The binder covers a largely helical surface of an ArsR family transcriptional regulator from Dermacoccus, where nonpolar side chains lie among charged ones. All structures and outcomes below are a model's predictions, plausible but unverified by measurement.

Target: MQPSTRPLIERLAAALFHQARAQMALALMDGRYWTVNELAQVVGLARSSASEHVDRLHAAGLIRERRQGRHRYVKLNGPETAELIEHMGALAGEHAPAPARPASGQPPPDGPNVLSTLRG

Starting binder: SDELQAENEGALLAGIDAVFRLRREGRADEAIREALERSREILRRHGAEHEYEEQKAFVLVVLRFVRALPQ

Each candidate is compared with the parent sequence, the best design up to that point.

## Candidate 1

Binder Leu13, in helix 1, rests against target Glu10. Does L13G strengthen binding?

Result: No, predicted binding is much weaker, with no reliable pose. Glycine probably costs both side-chain packing and helix stability.

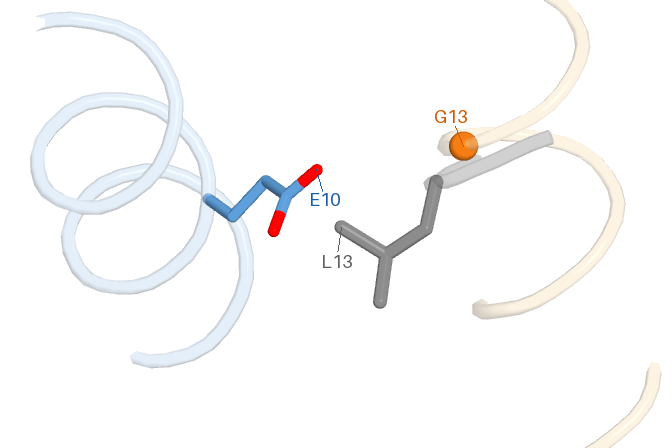
L13G beside target Glu10, with the old side chain gray, the new one orange and target residues blue. Here and below, any dashes link polar atoms that lie close in one sampled model; the discussion ignores those that don't recur across predictions.

## Candidate 2

Binder Gln5, in helix 1, grazes target Phe17. What would you anticipate from Q5R?

Result: A steep predicted decline. The model cannot place the binder confidently, which so faint a contact does not explain.

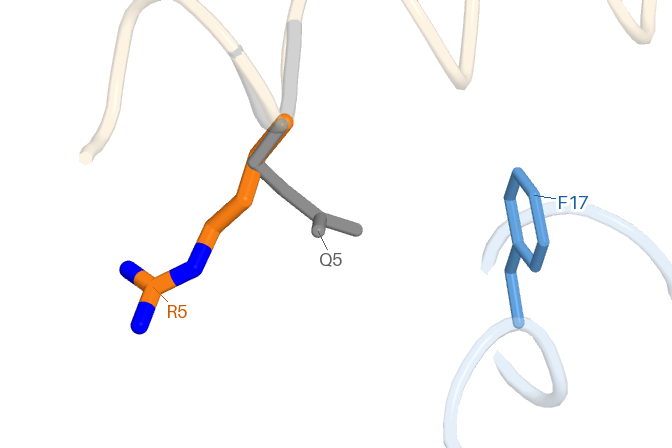
Q5R overlaid on the earlier pose, near target Phe17.

## Candidate 3

Binder Val62, in helix 3, sits against target Ala13. Should V62L bind worse than the parent sequence?

Result: Yes, it is predicted to bind worse, and its placement is uncertain. Leucine may be too long for this spot.

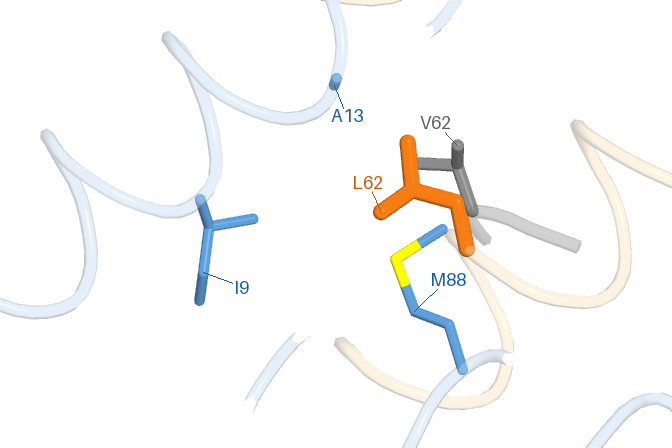
V62L with target Ile9, Ala13 and Met88.

## Candidate 4

Binder Leu12, in helix 1, contacts target Ala13 and Phe17. What is the outcome of L12F?

Result: A large reduction in predicted binding, without a dependable pose. A rigid ring probably crowds a space that suits leucine.

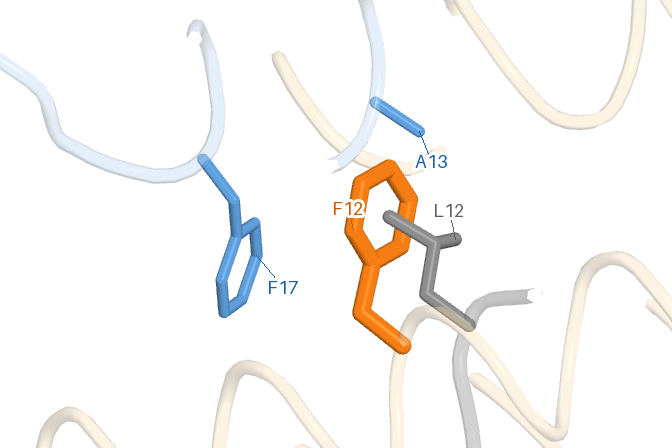
L12F with target Ala13 and Phe17.

## Candidate 5

Binder Glu9, in helix 1, touches target Phe17 and forms a salt bridge with target Arg56. Does E9F strengthen binding?

Result: No, modelled binding weakens sharply and no clear pose emerges. Losing the charge that pairs with Arg56 is a likely cause.

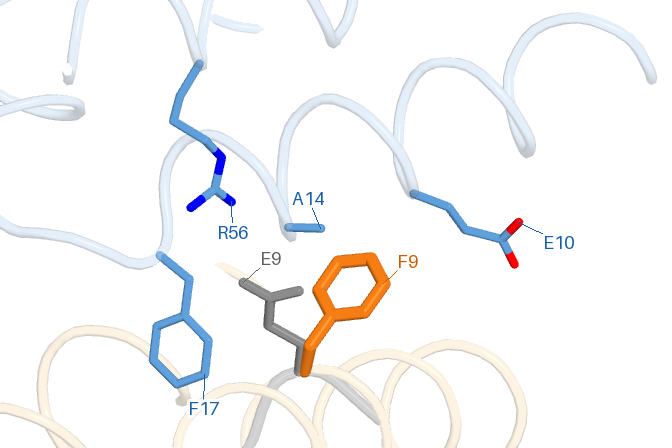
E9F overlaid on the earlier pose, with target Glu10, Ala14, Phe17 and Arg56.

## Candidate 6

Binder Glu54, in helix 3, brushes target Gln19. What would you expect from E54Q?

Result: A predicted improvement, so the swap joins the parent sequence. Gln54 drops the negative charge but keeps the same faint contact, leaving the gain unexplained.

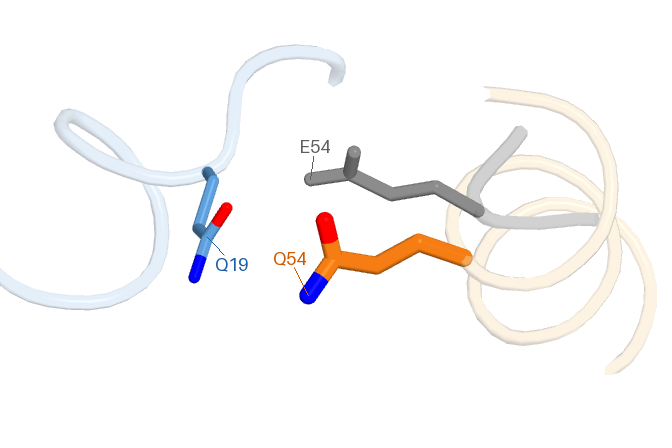
E54Q beside target Gln19.

## Candidate 7

Binder Gln55, in helix 3, lies against target Phe17. Should Q55W bind worse than the parent sequence?

Result: Yes, far worse in the model, which finds no convincing pose. There is probably too little room beside Phe17 for tryptophan.

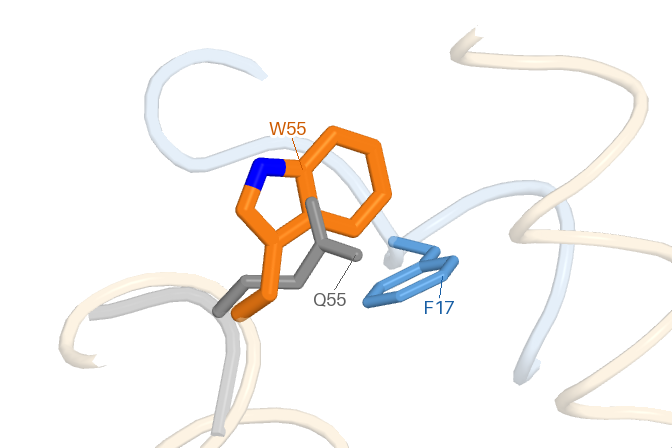
Q55W beside target Phe17.

## Candidate 8

Binder Ile16, in helix 1, meets target Glu10. How does I16Y turn out?

Result: Predicted binding drops heavily, and the pose becomes doubtful. Tyrosine's bulk may hold the helix away from the target.

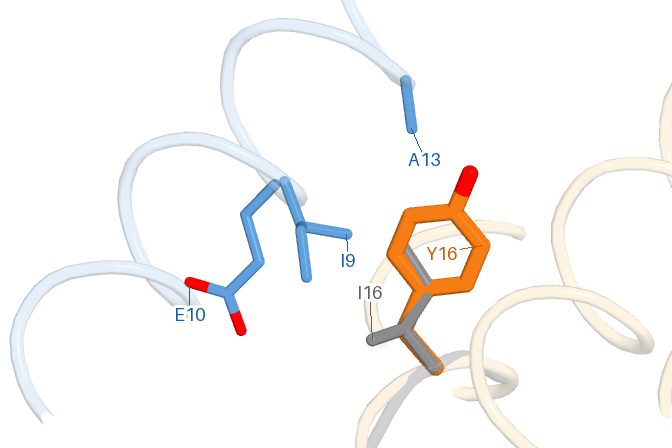
I16Y overlaid on the earlier pose, with target Ile9, Glu10 and Ala13.

## Candidate 9

Binder Gln55 still lies against target Phe17. Does Q55D strengthen binding?

Result: Yes, predicted binding strengthens, and the swap is kept. Asp55 retains the Phe17 contact. Together with the tryptophan result, this suggests that a short side chain fits best, though charge may also matter.

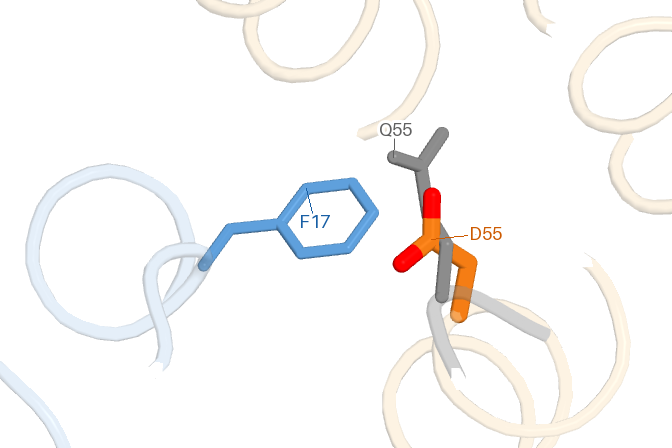
Q55D beside target Phe17.

## Candidate 10

Binder Leu13 touches target Glu10, binder Asp17 forms a salt bridge with target Arg6, and binder Gln54 skims target Gln19. What would you anticipate from L13I + D17S + Q54R?

Result: A predicted decline. Ile13 reaches target Ala14 as well as Glu10, Ser17 hydrogen-bonds to Arg6, and Arg54 still skims Gln19. The lost salt bridge may matter, but no swap is isolated.

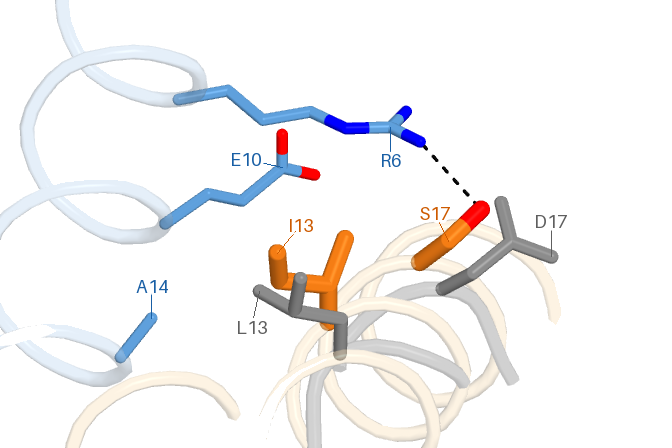
L13I + D17S with target Arg6, Glu10 and Ala14.

## Candidate 11

Binder Phe65, in helix 3, nestles among target Ile9, Leu84, His87, Met88 and Leu91. Should F65L bind worse than the parent sequence?

Result: No, it is predicted to bind better, and is carried forward. Leu65 keeps Ile9, His87 and Leu91, while binder Leu69 regains contact with Ile9. The smaller side chain may let this end of the binder settle more comfortably.

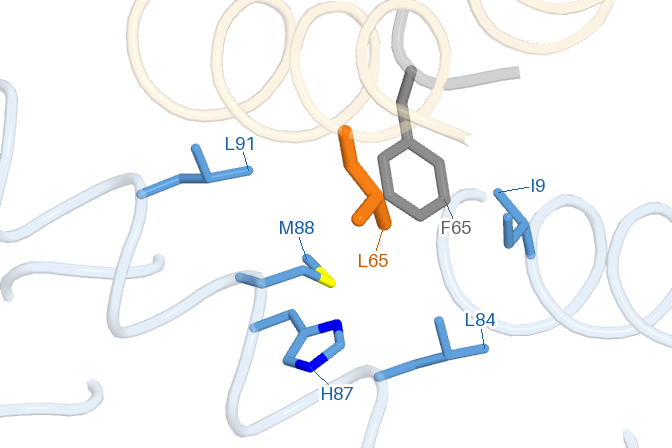
F65L with target Ile9, Leu84, His87, Met88 and Leu91.

## Candidate 12

Binder Gln5 now lightly touches target His18 and Arg56. What is the outcome of Q5R in this parent sequence?

Result: A large predicted reduction, with no trustworthy pose. Repulsion from Arg56 is conceivable in this setting, but the contacts do not establish it.

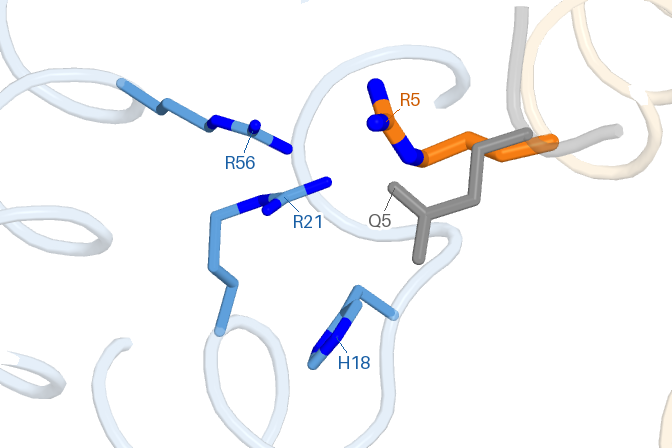
Q5R with target His18, Arg21 and Arg56.

## Candidate 13

Binder Gln5 grazes target His18 and Arg56, binder Leu13 meets target Glu10, and binder Leu69, in a loop, touches target Ile9. Does Q5D + L13Y + L69F strengthen binding?

Result: No, computed binding is far weaker and the pose is unresolved. The added rings may crowd the interface, though the swaps cannot be judged separately.

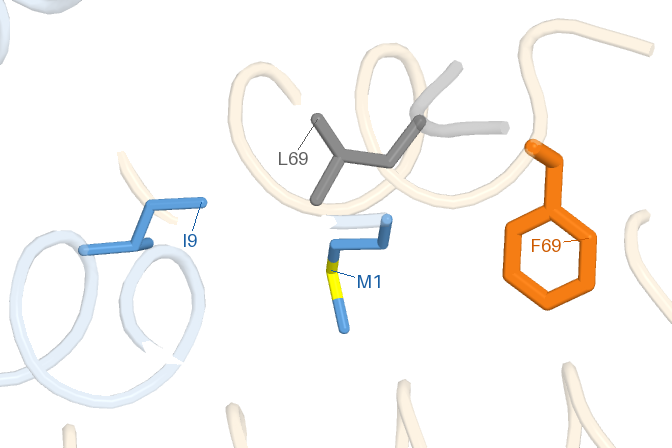
L69F overlaid on the earlier pose, with target Met1 and Ile9.

## Candidate 14

Binder Gln5 brushes target His18 and Arg56, binder Ser39 in helix 2 has no lasting target contact, and binder Gln54 grazes target Gln19. What would you expect from Q5R + S39I + Q54E?

Result: A predicted improvement, and all three swaps are kept. Arg5 lies against His18, Ile39 reaches target Phe17, and the restored Glu54 still grazes Gln19. Binder Leu65 trades target Leu91 for Met88, and binder Leu69 gains target Met1.

Extra nonpolar cover for Phe17 is a plausible reason, but no single swap can take the credit. Q5R alone fared badly twice, so its effect seems to depend on the surrounding sequence.

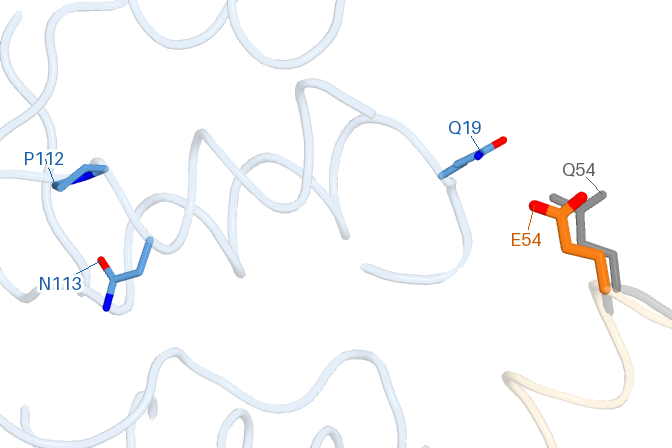
Q54E with target Gln19, Pro112 and Asn113.

## Candidate 15

Binder Arg5 rests on target His18. Should R5T bind worse than the parent sequence?

Result: Yes, much worse by prediction, with no settled pose. Threonine may be too short to reach His18 in this arrangement, and it is less suited to a helix.

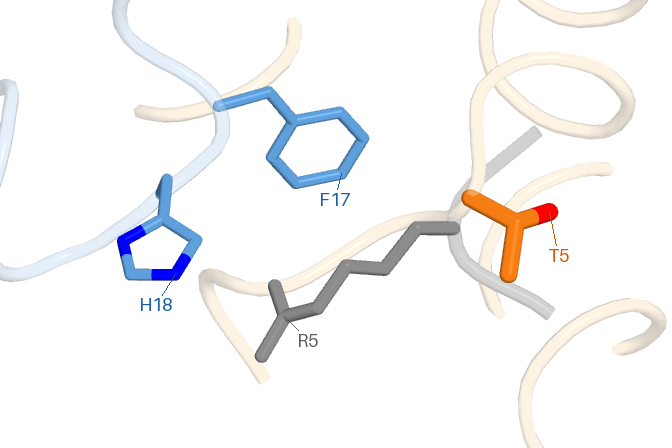
R5T overlaid on the earlier pose, with target Phe17 and His18.

## Candidate 16

Binder Asp17 pairs with target Arg6, binder Ile39 touches target Phe17, and binder Val61 in helix 3 meets target Met88, Leu91 and Ala92. How does D17N + I39S + V61W turn out?

Result: Predicted binding falls steeply, and the binder cannot be placed reliably. Lost charge, lost nonpolar contact and tryptophan's bulk could each contribute.

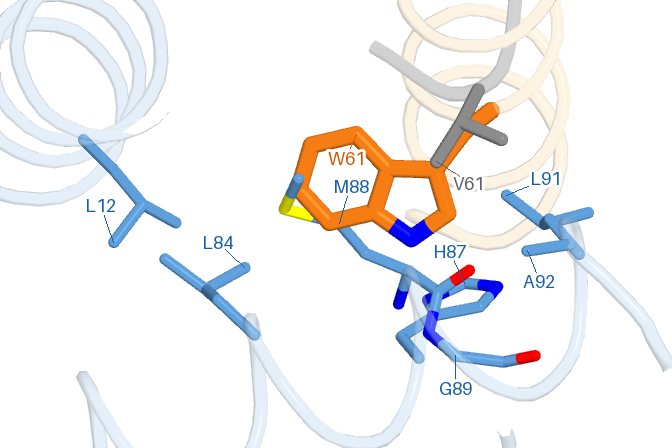
V61W overlaid on the earlier pose, with target residues including Met88, Leu91 and Ala92.

## Candidate 17

Binder Arg5 contacts target His18, binder Asn8 contacts target Phe17, and binder Val61 contacts target Met88, Leu91 and Ala92. Does R5E + N8M + V61I strengthen binding?

Result: No, predicted binding weakens. Glu5 forms salt bridges with target Arg21 and Arg56, and binder Glu9 also pairs with Arg21. Met8 keeps Phe17, while Ile61 trades Leu91 for target Val114. Binder Leu65 gains Leu91 but loses target Leu84 and Met88. Disturbed packing may outweigh the new salt bridges, though the cause is not isolated.

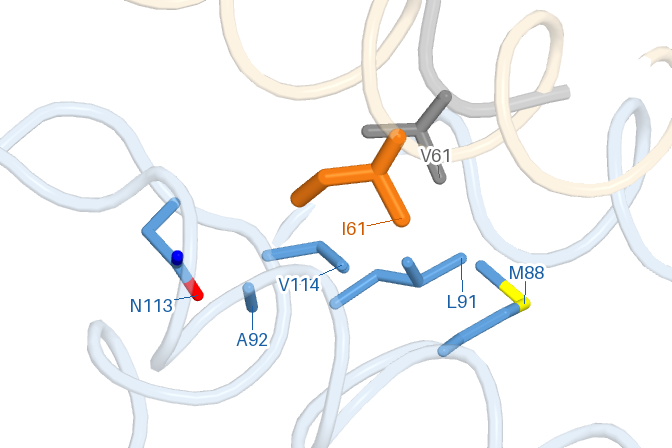
V61I with target Met88, Leu91, Ala92, Asn113 and Val114.

## The resulting design

Candidate 14 is the best overall, carrying Q5R + S39I + Q55D + F65L relative to the start. It is predicted to bind far better than the starting binder, with a confidently modelled interface.

Final binder: SDELRAENEGALLAGIDAVFRLRREGRADEAIREALERIREILRRHGAEHEYEEDKAFVLVVLRLVRALPQ

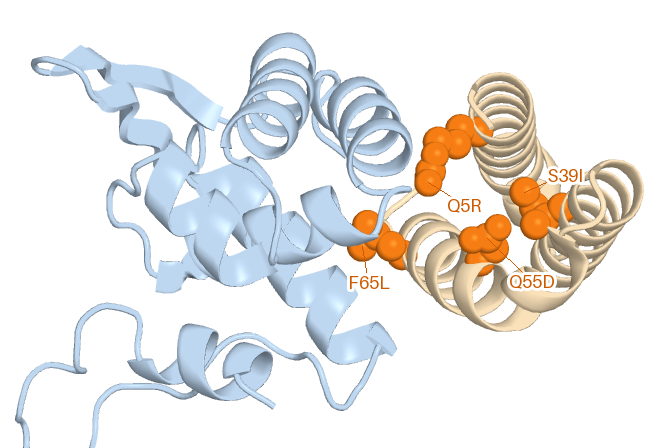
The final complex, with the target pale blue, the binder pale orange and side chains that differ from the start as orange spheres.

## What this target wants

The predictions favor close cover of target Phe17, supplied by binder Asn8, Leu12, Ile39, Phe58, Val59 and a short Asp55. They also favor modest aliphatic side chains nearby: binder Val62 against target Ala13, binder Leu13 and Ile16 against target Glu10, and binder Val61, Leu65 and Leu69 across the patch containing target Ile9, Met88 and Leu91.

The preferred designs keep acids at binder positions 9 and 17, paired with target Arg56 and Arg6. Binder Arg5 against target His18 is favored only in the final combination.

The predictions argue against glycine at binder position 13, leucine at 62, and new aromatic rings at 9, 12, 16 or 55. Fit appears to count for more here than added bulk.